# Designing a minibinder against Pim1 from Symbiodiniaceae

The target is the Pim1 protein of Symbiodiniaceae, or possibly one domain of it.

Target sequence: MPVVRDTYNGRTVLEGMLLPQGLEGADMEHVALMEFPDAGSAEAFLHLPEMTDLQKATVEMFETMQLQPRRTWELRWAALKLLARRRLGREPPPQLRSFSKGWNRLLAQQVAQQPAASLAALHFISLGSMDFSRARQAAAEALCEVWRCGGRLQYIASNEREAGCVELLVTRWRSPGQLLRYLRTQALDADVGEDELASAAIEHILICPQPF

The binder is a 94-residue minibinder that starts as: NDPFGFDPKKDAAIVLEFLGQAIIKIIKSGDKKLGPVAIKLIQMIIKLIEKVKKVQESGEEFDLDDDDLEFLQIVALVTDGDDDDTDWEPLKKR

Co-folded model of the target and the binder:
């Protein structure tokens, strides 16, 4: 979008169409992740009449949130340390895993139907607790699995507030097969643990980054 | 303090230990001499060791690019010796 760059000094990090999550009759929805130099520029862009109308009709998961862009090296370093500890045979702290009953299987079916094209994933990590270190560990564990399956980390952002902590990872995948392998590592059987309070919620939003 | 708890000397030492053991494993998996692929892997691991040592010495930000990180995954897979559903096609291309 030229107005994002030319008027507000912003850039589009990722834009594309959401892959259906197995819901019948769901149209593909448009997802855009944009970065601006400051909150004022972001607010000015969001108050355009076109954007106000679009907010009513778009995927609400990202448009109403302002996240702080973060440098990826801290997460990459945490994931690298975790990878090294695992290969040295040293026990990591207890893993936090997404509780994603059936969703990952439905997403895997959608991914398997995609042509041989690159895909993107948004990893939306949230905790109801104030335990920020567990969210960071879950993000590092997710990145280790992303790397193992051939994905690449493109971008991260986080919520400034502690309550309801949100960390966002953006990953890119050269092929659907690689992403499918990753999604299979994140699947949980229906009868695995019922303690949602002890688990980090990692939700995956899959995007076809090509314009249609 | 940093929420990731970054400690350059302690954290880099763990990574360096892993990379050193990876070199040893590659050498031991070779019969009596190393093939060209194994030699190239060791050379690339040595270059990565040098980058991690700079982090350990300086404490500055660790800036591995995506190719370095993808190579680390390949090293971990090769030295793990696992038989899971891992896709080996990227290894053949490198």

The site on the target is mostly helical. It sets the nonpolar Trp73, Trp77, Leu80, Leu83, Ala84 and Leu88 among the basic Arg76, Lys81, Arg85 and Arg87, with Arg136, Trp147 and Arg148 contributed by other helices.

Every structure and binding outcome here comes from computational prediction, and none has been measured. Each candidate carries one substitution in the binder and is compared with the working design, meaning the best so far.

## The binder's helix 3

Problem: What does p.Ala76Val, in helix 3, do to affinity for the target?

Solution: It leaves predicted affinity about the same, and alanine stays. Alanine touches the target's Leu83, and valine also reaches Leu80. Meanwhile, binder Val15 loses Leu80 and binder Val55 loses target Trp77, so gains and losses may cancel.

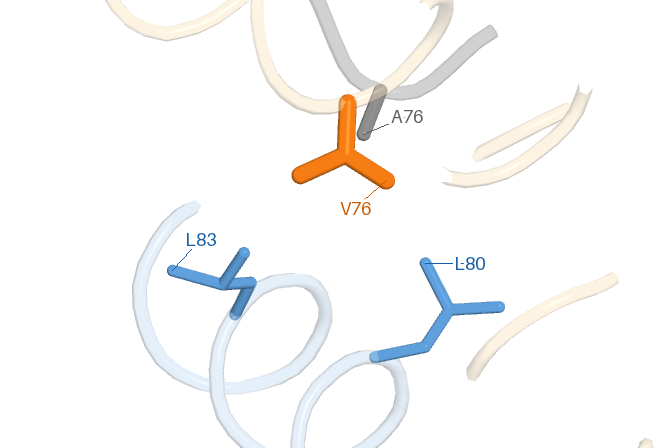
Close-up of p.Ala76Val by target Leu80 and Leu83, with the old binder overlaid on the new pose, the old side chain gray, the new orange and the target's residues blue. Dashes in these pictures mark polar contacts in a single prediction; only those that persist from model to model count as bonds in the text.

Problem: Does p.Leu69Phe, in helix 3, hurt or help binding?

Solution: It helps, according to the prediction, and Phe69 joins the working design. Leucine lies against the target's Arg76 and Trp147. Phenylalanine keeps both and adds Trp77 and Leu80 as the binder shifts. The broader ring probably covers this nonpolar patch more fully.

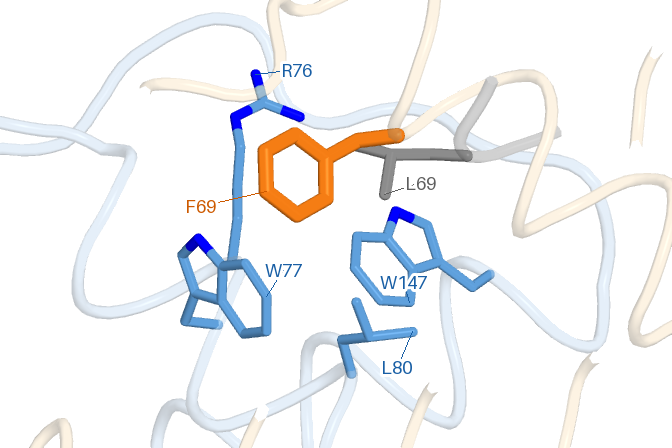
Close-up of p.Leu69Phe with target Arg76, Trp77, Leu80 and Trp147.

Problem: With Phe69 in place, rate p.Ala76Val as positive, negative or null for affinity.

Solution: Negative, the model predicts, so alanine remains. Either residue touches target Leu83 and makes a backbone hydrogen bond to Arg87. The pose moves, and binder Phe69 loses target Trp147. In this setting, the extra bulk seems to displace the binder without finding a new partner.

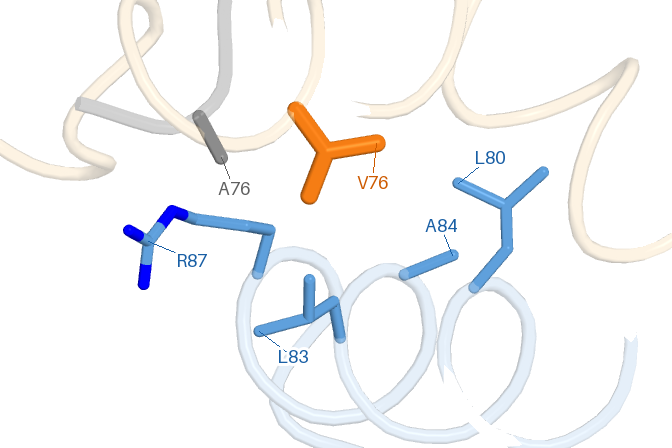
Close-up of p.Ala76Val with target Leu80, Leu83, Ala84 and Arg87.

## The N-terminal loop and helix 1

Problem: Does p.Asp11Trp, in helix 1, retain, exceed or fall short of the working design's binding?

Solution: Its predicted binding falls far short. Aspartate rests against the target's Trp77 and Lys81 and forms a salt bridge with the lysine. With tryptophan, the model cannot place the binder reliably. Lost charge, added bulk or both could be responsible.

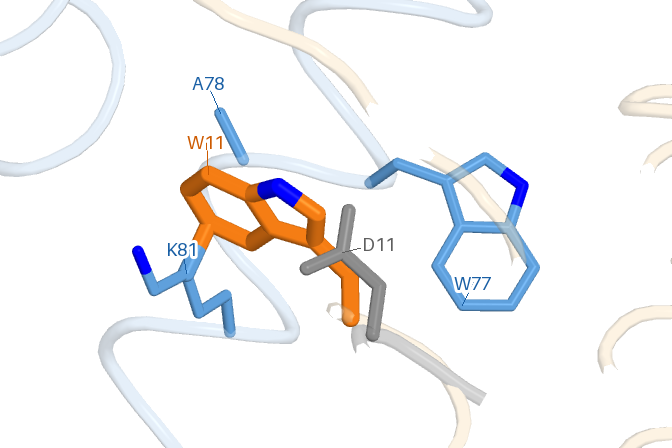
Close-up of p.Asp11Trp with target Trp77, Ala78 and Lys81.

Problem: What does p.Asp11Leu do to the interaction?

Solution: It greatly loosens the modelled interaction, and Asp11 stays. Again no dependable pose emerges. Leucine is much nearer to aspartate in size, so the likelier explanation for both results is the loss of the carboxylate that pairs with target Lys81.

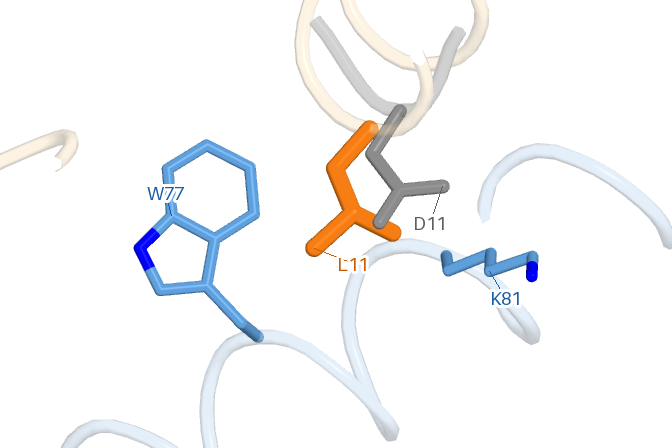
Close-up of p.Asp11Leu with target Trp77 and Lys81.

Problem: How does p.Phe6Leu, in the N-terminal loop, affect the thermodynamic favourability of binding?

Solution: Predicted favourability is essentially unaffected, and phenylalanine is kept. The ring touches the target's Trp73 and Trp77, whereas leucine, in a shifted pose, touches Glu74 and Trp77. A nonpolar side chain apparently need not be aromatic to serve here.

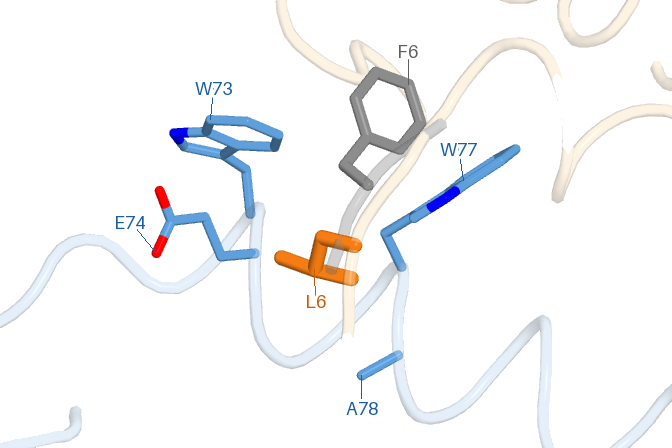
Close-up of p.Phe6Leu with target Trp73, Glu74, Trp77 and Ala78.

Problem: What happens to affinity with p.Phe18Val, in helix 1?

Solution: Predicted affinity rises, and Val18 is carried forward. Both side chains meet the target's Ala84, Arg87 and Leu88. The binder repositions, however, and its Asp11 gains a hydrogen bond to target Trp77 while its Asp66 reaches target Arg76. Removing the ring may let the helices settle more comfortably.

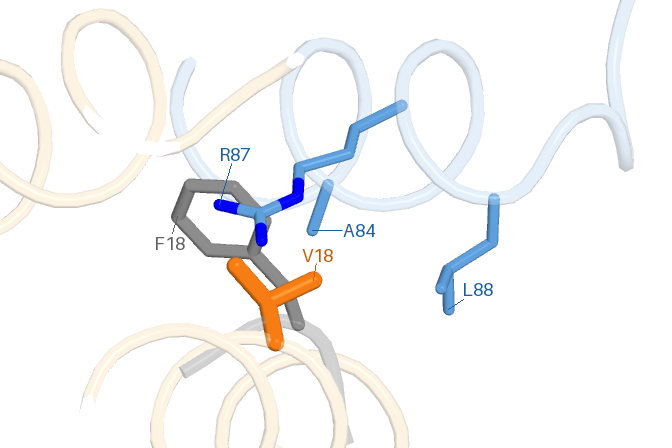
Close-up of p.Phe18Val with target Ala84, Arg87 and Leu88.

## Helix 3 near the target's Trp147

Problem: Is binding helped or hurt by p.Leu77Ala, in helix 3?

Solution: It is badly hurt in the prediction, and leucine stays. That leucine contacts the target's Leu83, Trp147 and Arg148, while the alanine candidate has no trustworthy pose. A methyl group is presumably too short to span this surface.

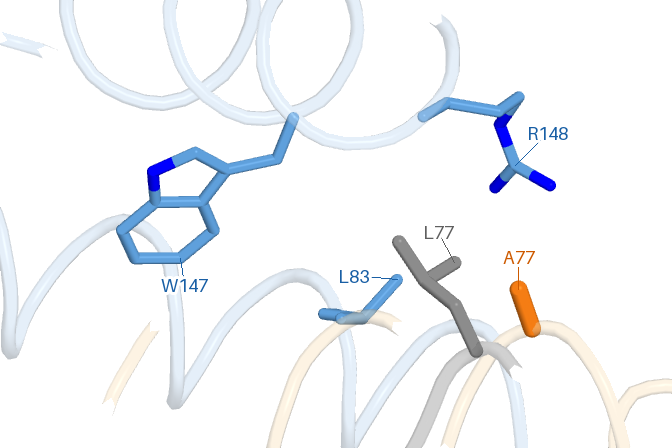
Close-up of p.Leu77Ala with target Leu83, Trp147 and Arg148.

Problem: Rate p.Gln73Arg, in helix 3, as positive, negative or null for affinity.

Solution: Strongly negative, by prediction, so glutamine is kept. It lies against target Trp147, and replacing it leaves the binder's placement uncertain. Arginine may be too long for the space, or its charge may be unwelcome near target Arg148.

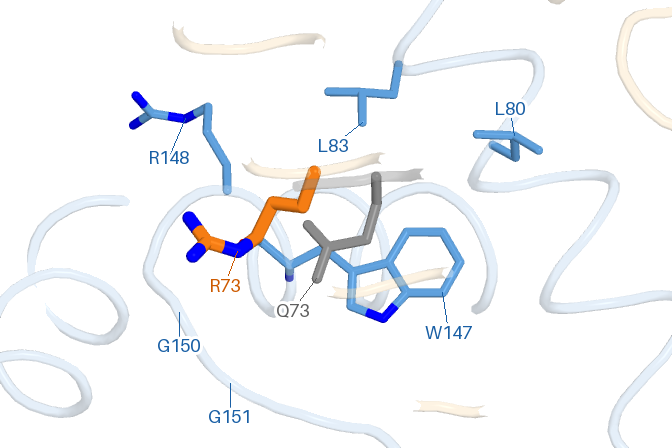
Close-up of p.Gln73Arg with target Leu80, Leu83, Trp147 and Arg148.

## Nonpolar side chains near the N-terminus

Problem: Does p.Phe4Tyr, in the N-terminal loop, retain, exceed or fall short of the working design's binding?

Solution: It is predicted to fall short and is dropped. Phenylalanine nestles against the target's Glu74, Leu75 and Arg136, but tyrosine only grazes Gln137. The added hydroxyl probably cannot be accommodated where the plain ring sits.

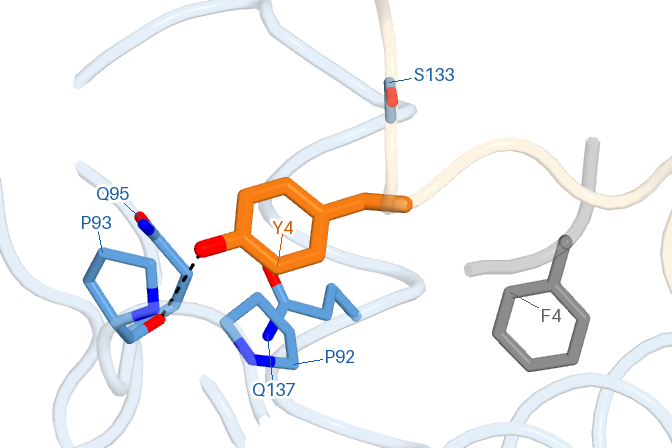
Close-up of p.Phe4Tyr, with the old binder overlaid on the new pose, near target Pro92, Pro93, Gln95, Ser133 and Gln137.

Problem: Say what p.Val15Thr, in helix 1, does to the interaction.

Solution: It sharply loosens the predicted interaction, and valine remains. Valine touches target Leu80, while threonine yields no credible arrangement of the complex. The two have nearly the same shape, which suggests that the cost lies in burying a hydroxyl against a nonpolar surface.

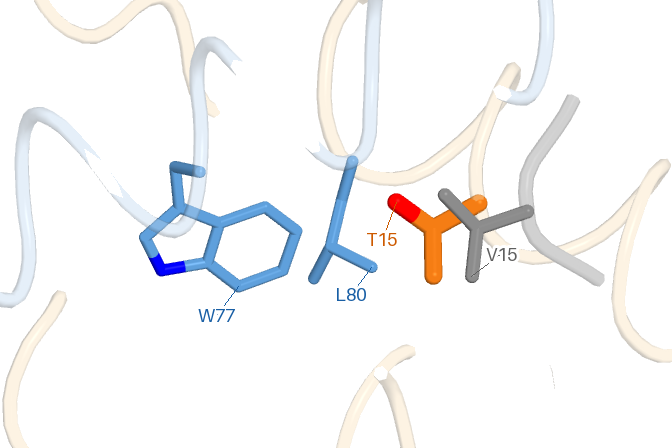
Close-up of p.Val15Thr with target Trp77 and Leu80.

## Helix 3 and the loop that follows

Problem: With both Phe69 and Val18 present, how does p.Ala76Val affect the favourability of binding?

Solution: Computed favourability goes up greatly, and Val76 enters the working design. Alanine touches target Leu83 and hydrogen-bonds to Arg87 through its backbone, whereas valine lies against both. Binder Val15 also gains target Trp77, although binder Asp11 loses it.

The only sequence difference from the previous attempt is p.Phe18Val. Since binder positions 18 and 76 both border target Arg87, a smaller residue at one may make room for a larger residue at the other.

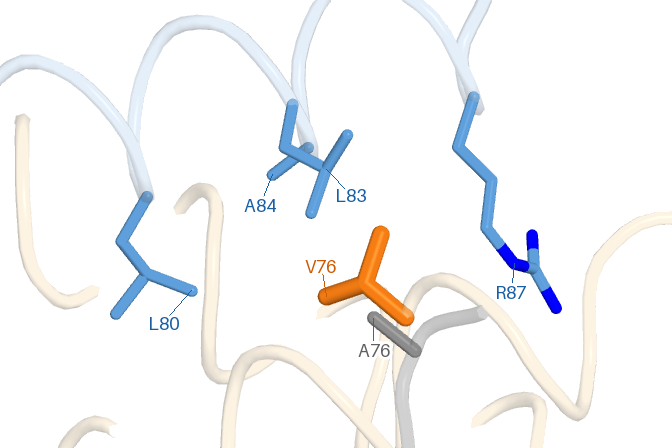
Close-up of p.Ala76Val with target Leu80, Leu83, Ala84 and Arg87.

Problem: What does p.Val78Ala, in helix 3, do to affinity?

Solution: It lowers predicted affinity and is set aside. Neither residue has a steady contact with the target, so the cause is unclear. Binder Leu48 and Phe62 give way to Ala12 and Val55 at target Trp77, hinting at a change in the binder's own packing.

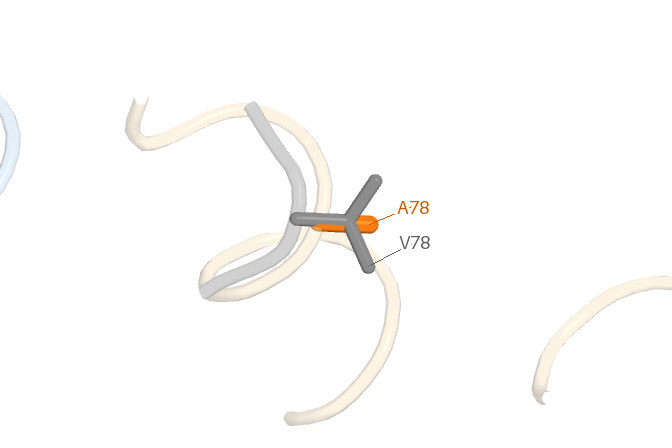
Close-up of p.Val78Ala, with no target residue near enough to draw.

Problem: Does p.Asp80Ser, in the loop after helix 3, hurt or help binding?

Solution: It hurts modelled binding, so aspartate stays. Both residues touch target Arg87, but serine lacks a negative charge. No salt bridge is seen with either, so any electrostatic advantage for aspartate is an inference.

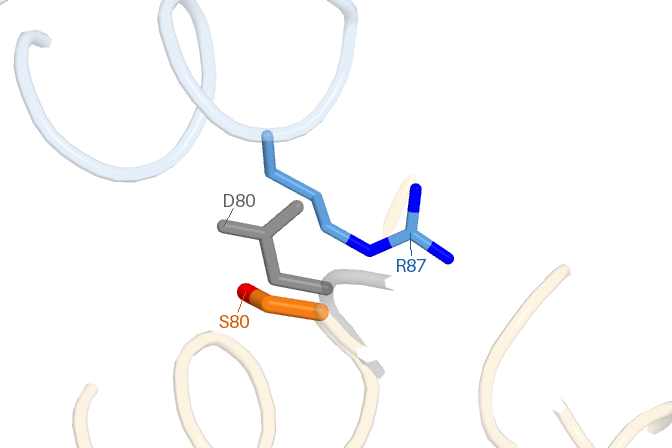
Close-up of p.Asp80Ser with target Arg87.

Problem: Is p.Ile74Ala, in helix 3, positive, negative or null for affinity?

Solution: Negative in the prediction, and isoleucine is kept. Neither side chain consistently reaches the target, yet binder Val15 and Leu48 lose target Trp77. Isoleucine may support the fold that presents those residues.

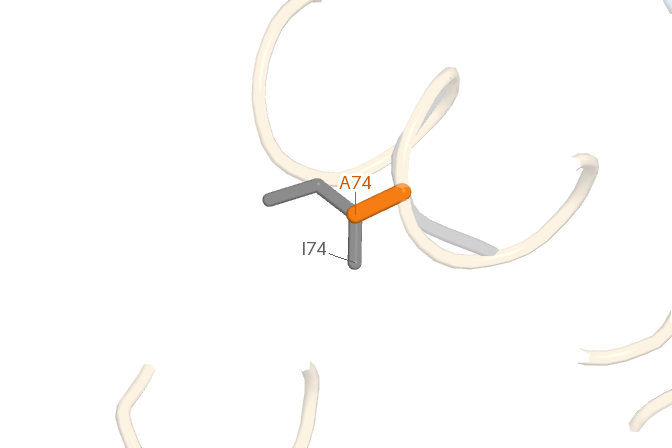
Close-up of p.Ile74Ala, with no target residue within drawing range.

## Helix 1 and the loop before it

Problem: Does p.Gln21Asp, in helix 1, retain, exceed or fall short of the working design's binding?

Solution: Its expected binding falls short, and glutamine remains. Glutamine hydrogen-bonds to target Arg87, which aspartate merely brushes. The charge looks complementary, but the shorter side chain seems unable to reach far enough to use it.

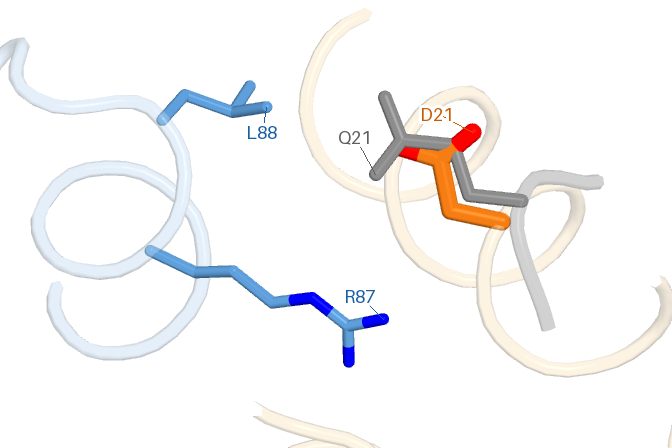
Close-up of p.Gln21Asp with target Arg87 and Leu88.

Problem: What does p.Phe6Tyr, in the N-terminal loop, do to the interaction?

Solution: It loosens the predicted interaction and is not kept. Phenylalanine touches the target's Glu74 and Trp77. Tyrosine gives up Trp77, adds Trp73 and Arg136, and hydrogen-bonds to the Glu74 backbone. Elsewhere, binder Glu70 switches its salt bridge from target Arg76 to Arg152. Leucine preserved the Trp77 contact earlier, so that contact may matter more than the new ones.

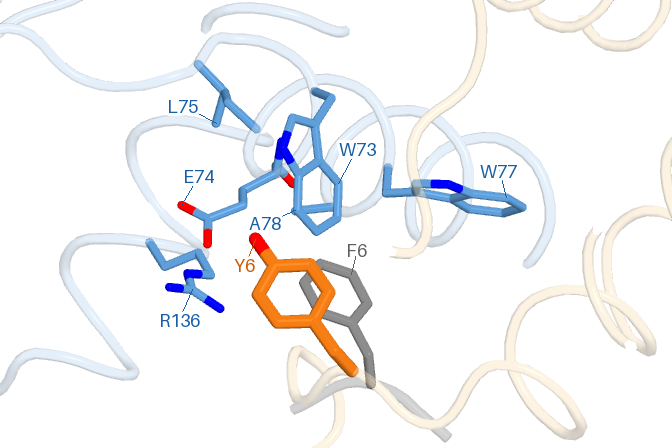
Close-up of p.Phe6Tyr with target Trp73, Glu74, Trp77 and Arg136.

Problem: How is the favourability of binding affected by p.Val18Leu, in helix 1?

Solution: It is predicted to change little, and valine stays. Both residues contact the target's Ala84, Arg87 and Leu88. The position appears to accept either aliphatic side chain, though valine was favored over the bulkier phenylalanine.

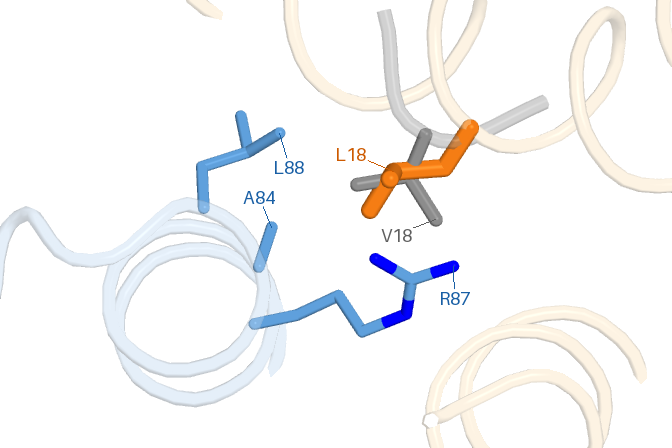
Close-up of p.Val18Leu with target Ala84, Arg87 and Leu88.

## What this target wants

The best design combines p.Leu69Phe, p.Phe18Val and p.Ala76Val. It is predicted to bind far better than the starting design, with a confidently modelled interface.

Final sequence: NDPFGFDPKKDAAIVLEVLGQAIIKIIKSGDKKLGPVAIKLIQMIIKLIEKVKKVQESGEEFDLDDDDFEFLQIVVLVTDGDDDDTDWEPLKKR

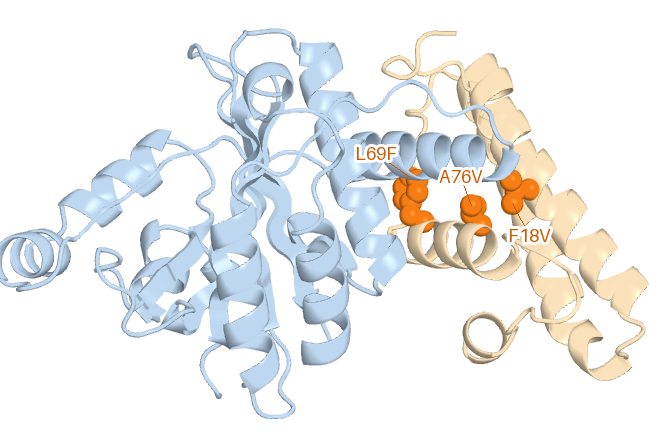
The whole final complex, with the target pale blue, the binder pale orange and the side chains that differ from the start as orange spheres.

The predictions favor nonpolar cover for the target's Trp77, Leu80, Leu83 and Trp147, supplied by binder Val15, Phe69, Val76 and Leu77. Binder position 18 prefers a modest aliphatic side chain, and valine at 76 pays off only once Phe18 has been replaced. In the binder's N-terminal loop, phenylalanine suits position 4, and phenylalanine or leucine suits position 6.

Around this core, they favor binder Asp11 paired with target Lys81, binder Gln21 and Asp80 beside target Arg87, and binder Gln73 against target Trp147.

The predictions argue against adding hydroxyls at binder positions 4, 6 and 15, removing the charge at 11 or 80, shortening Gln21 to aspartate, or placing arginine at 73. They also disfavor trimming Leu77 to alanine, and the same holds for Ile74 and Val78, even though those two make no steady contact with the target.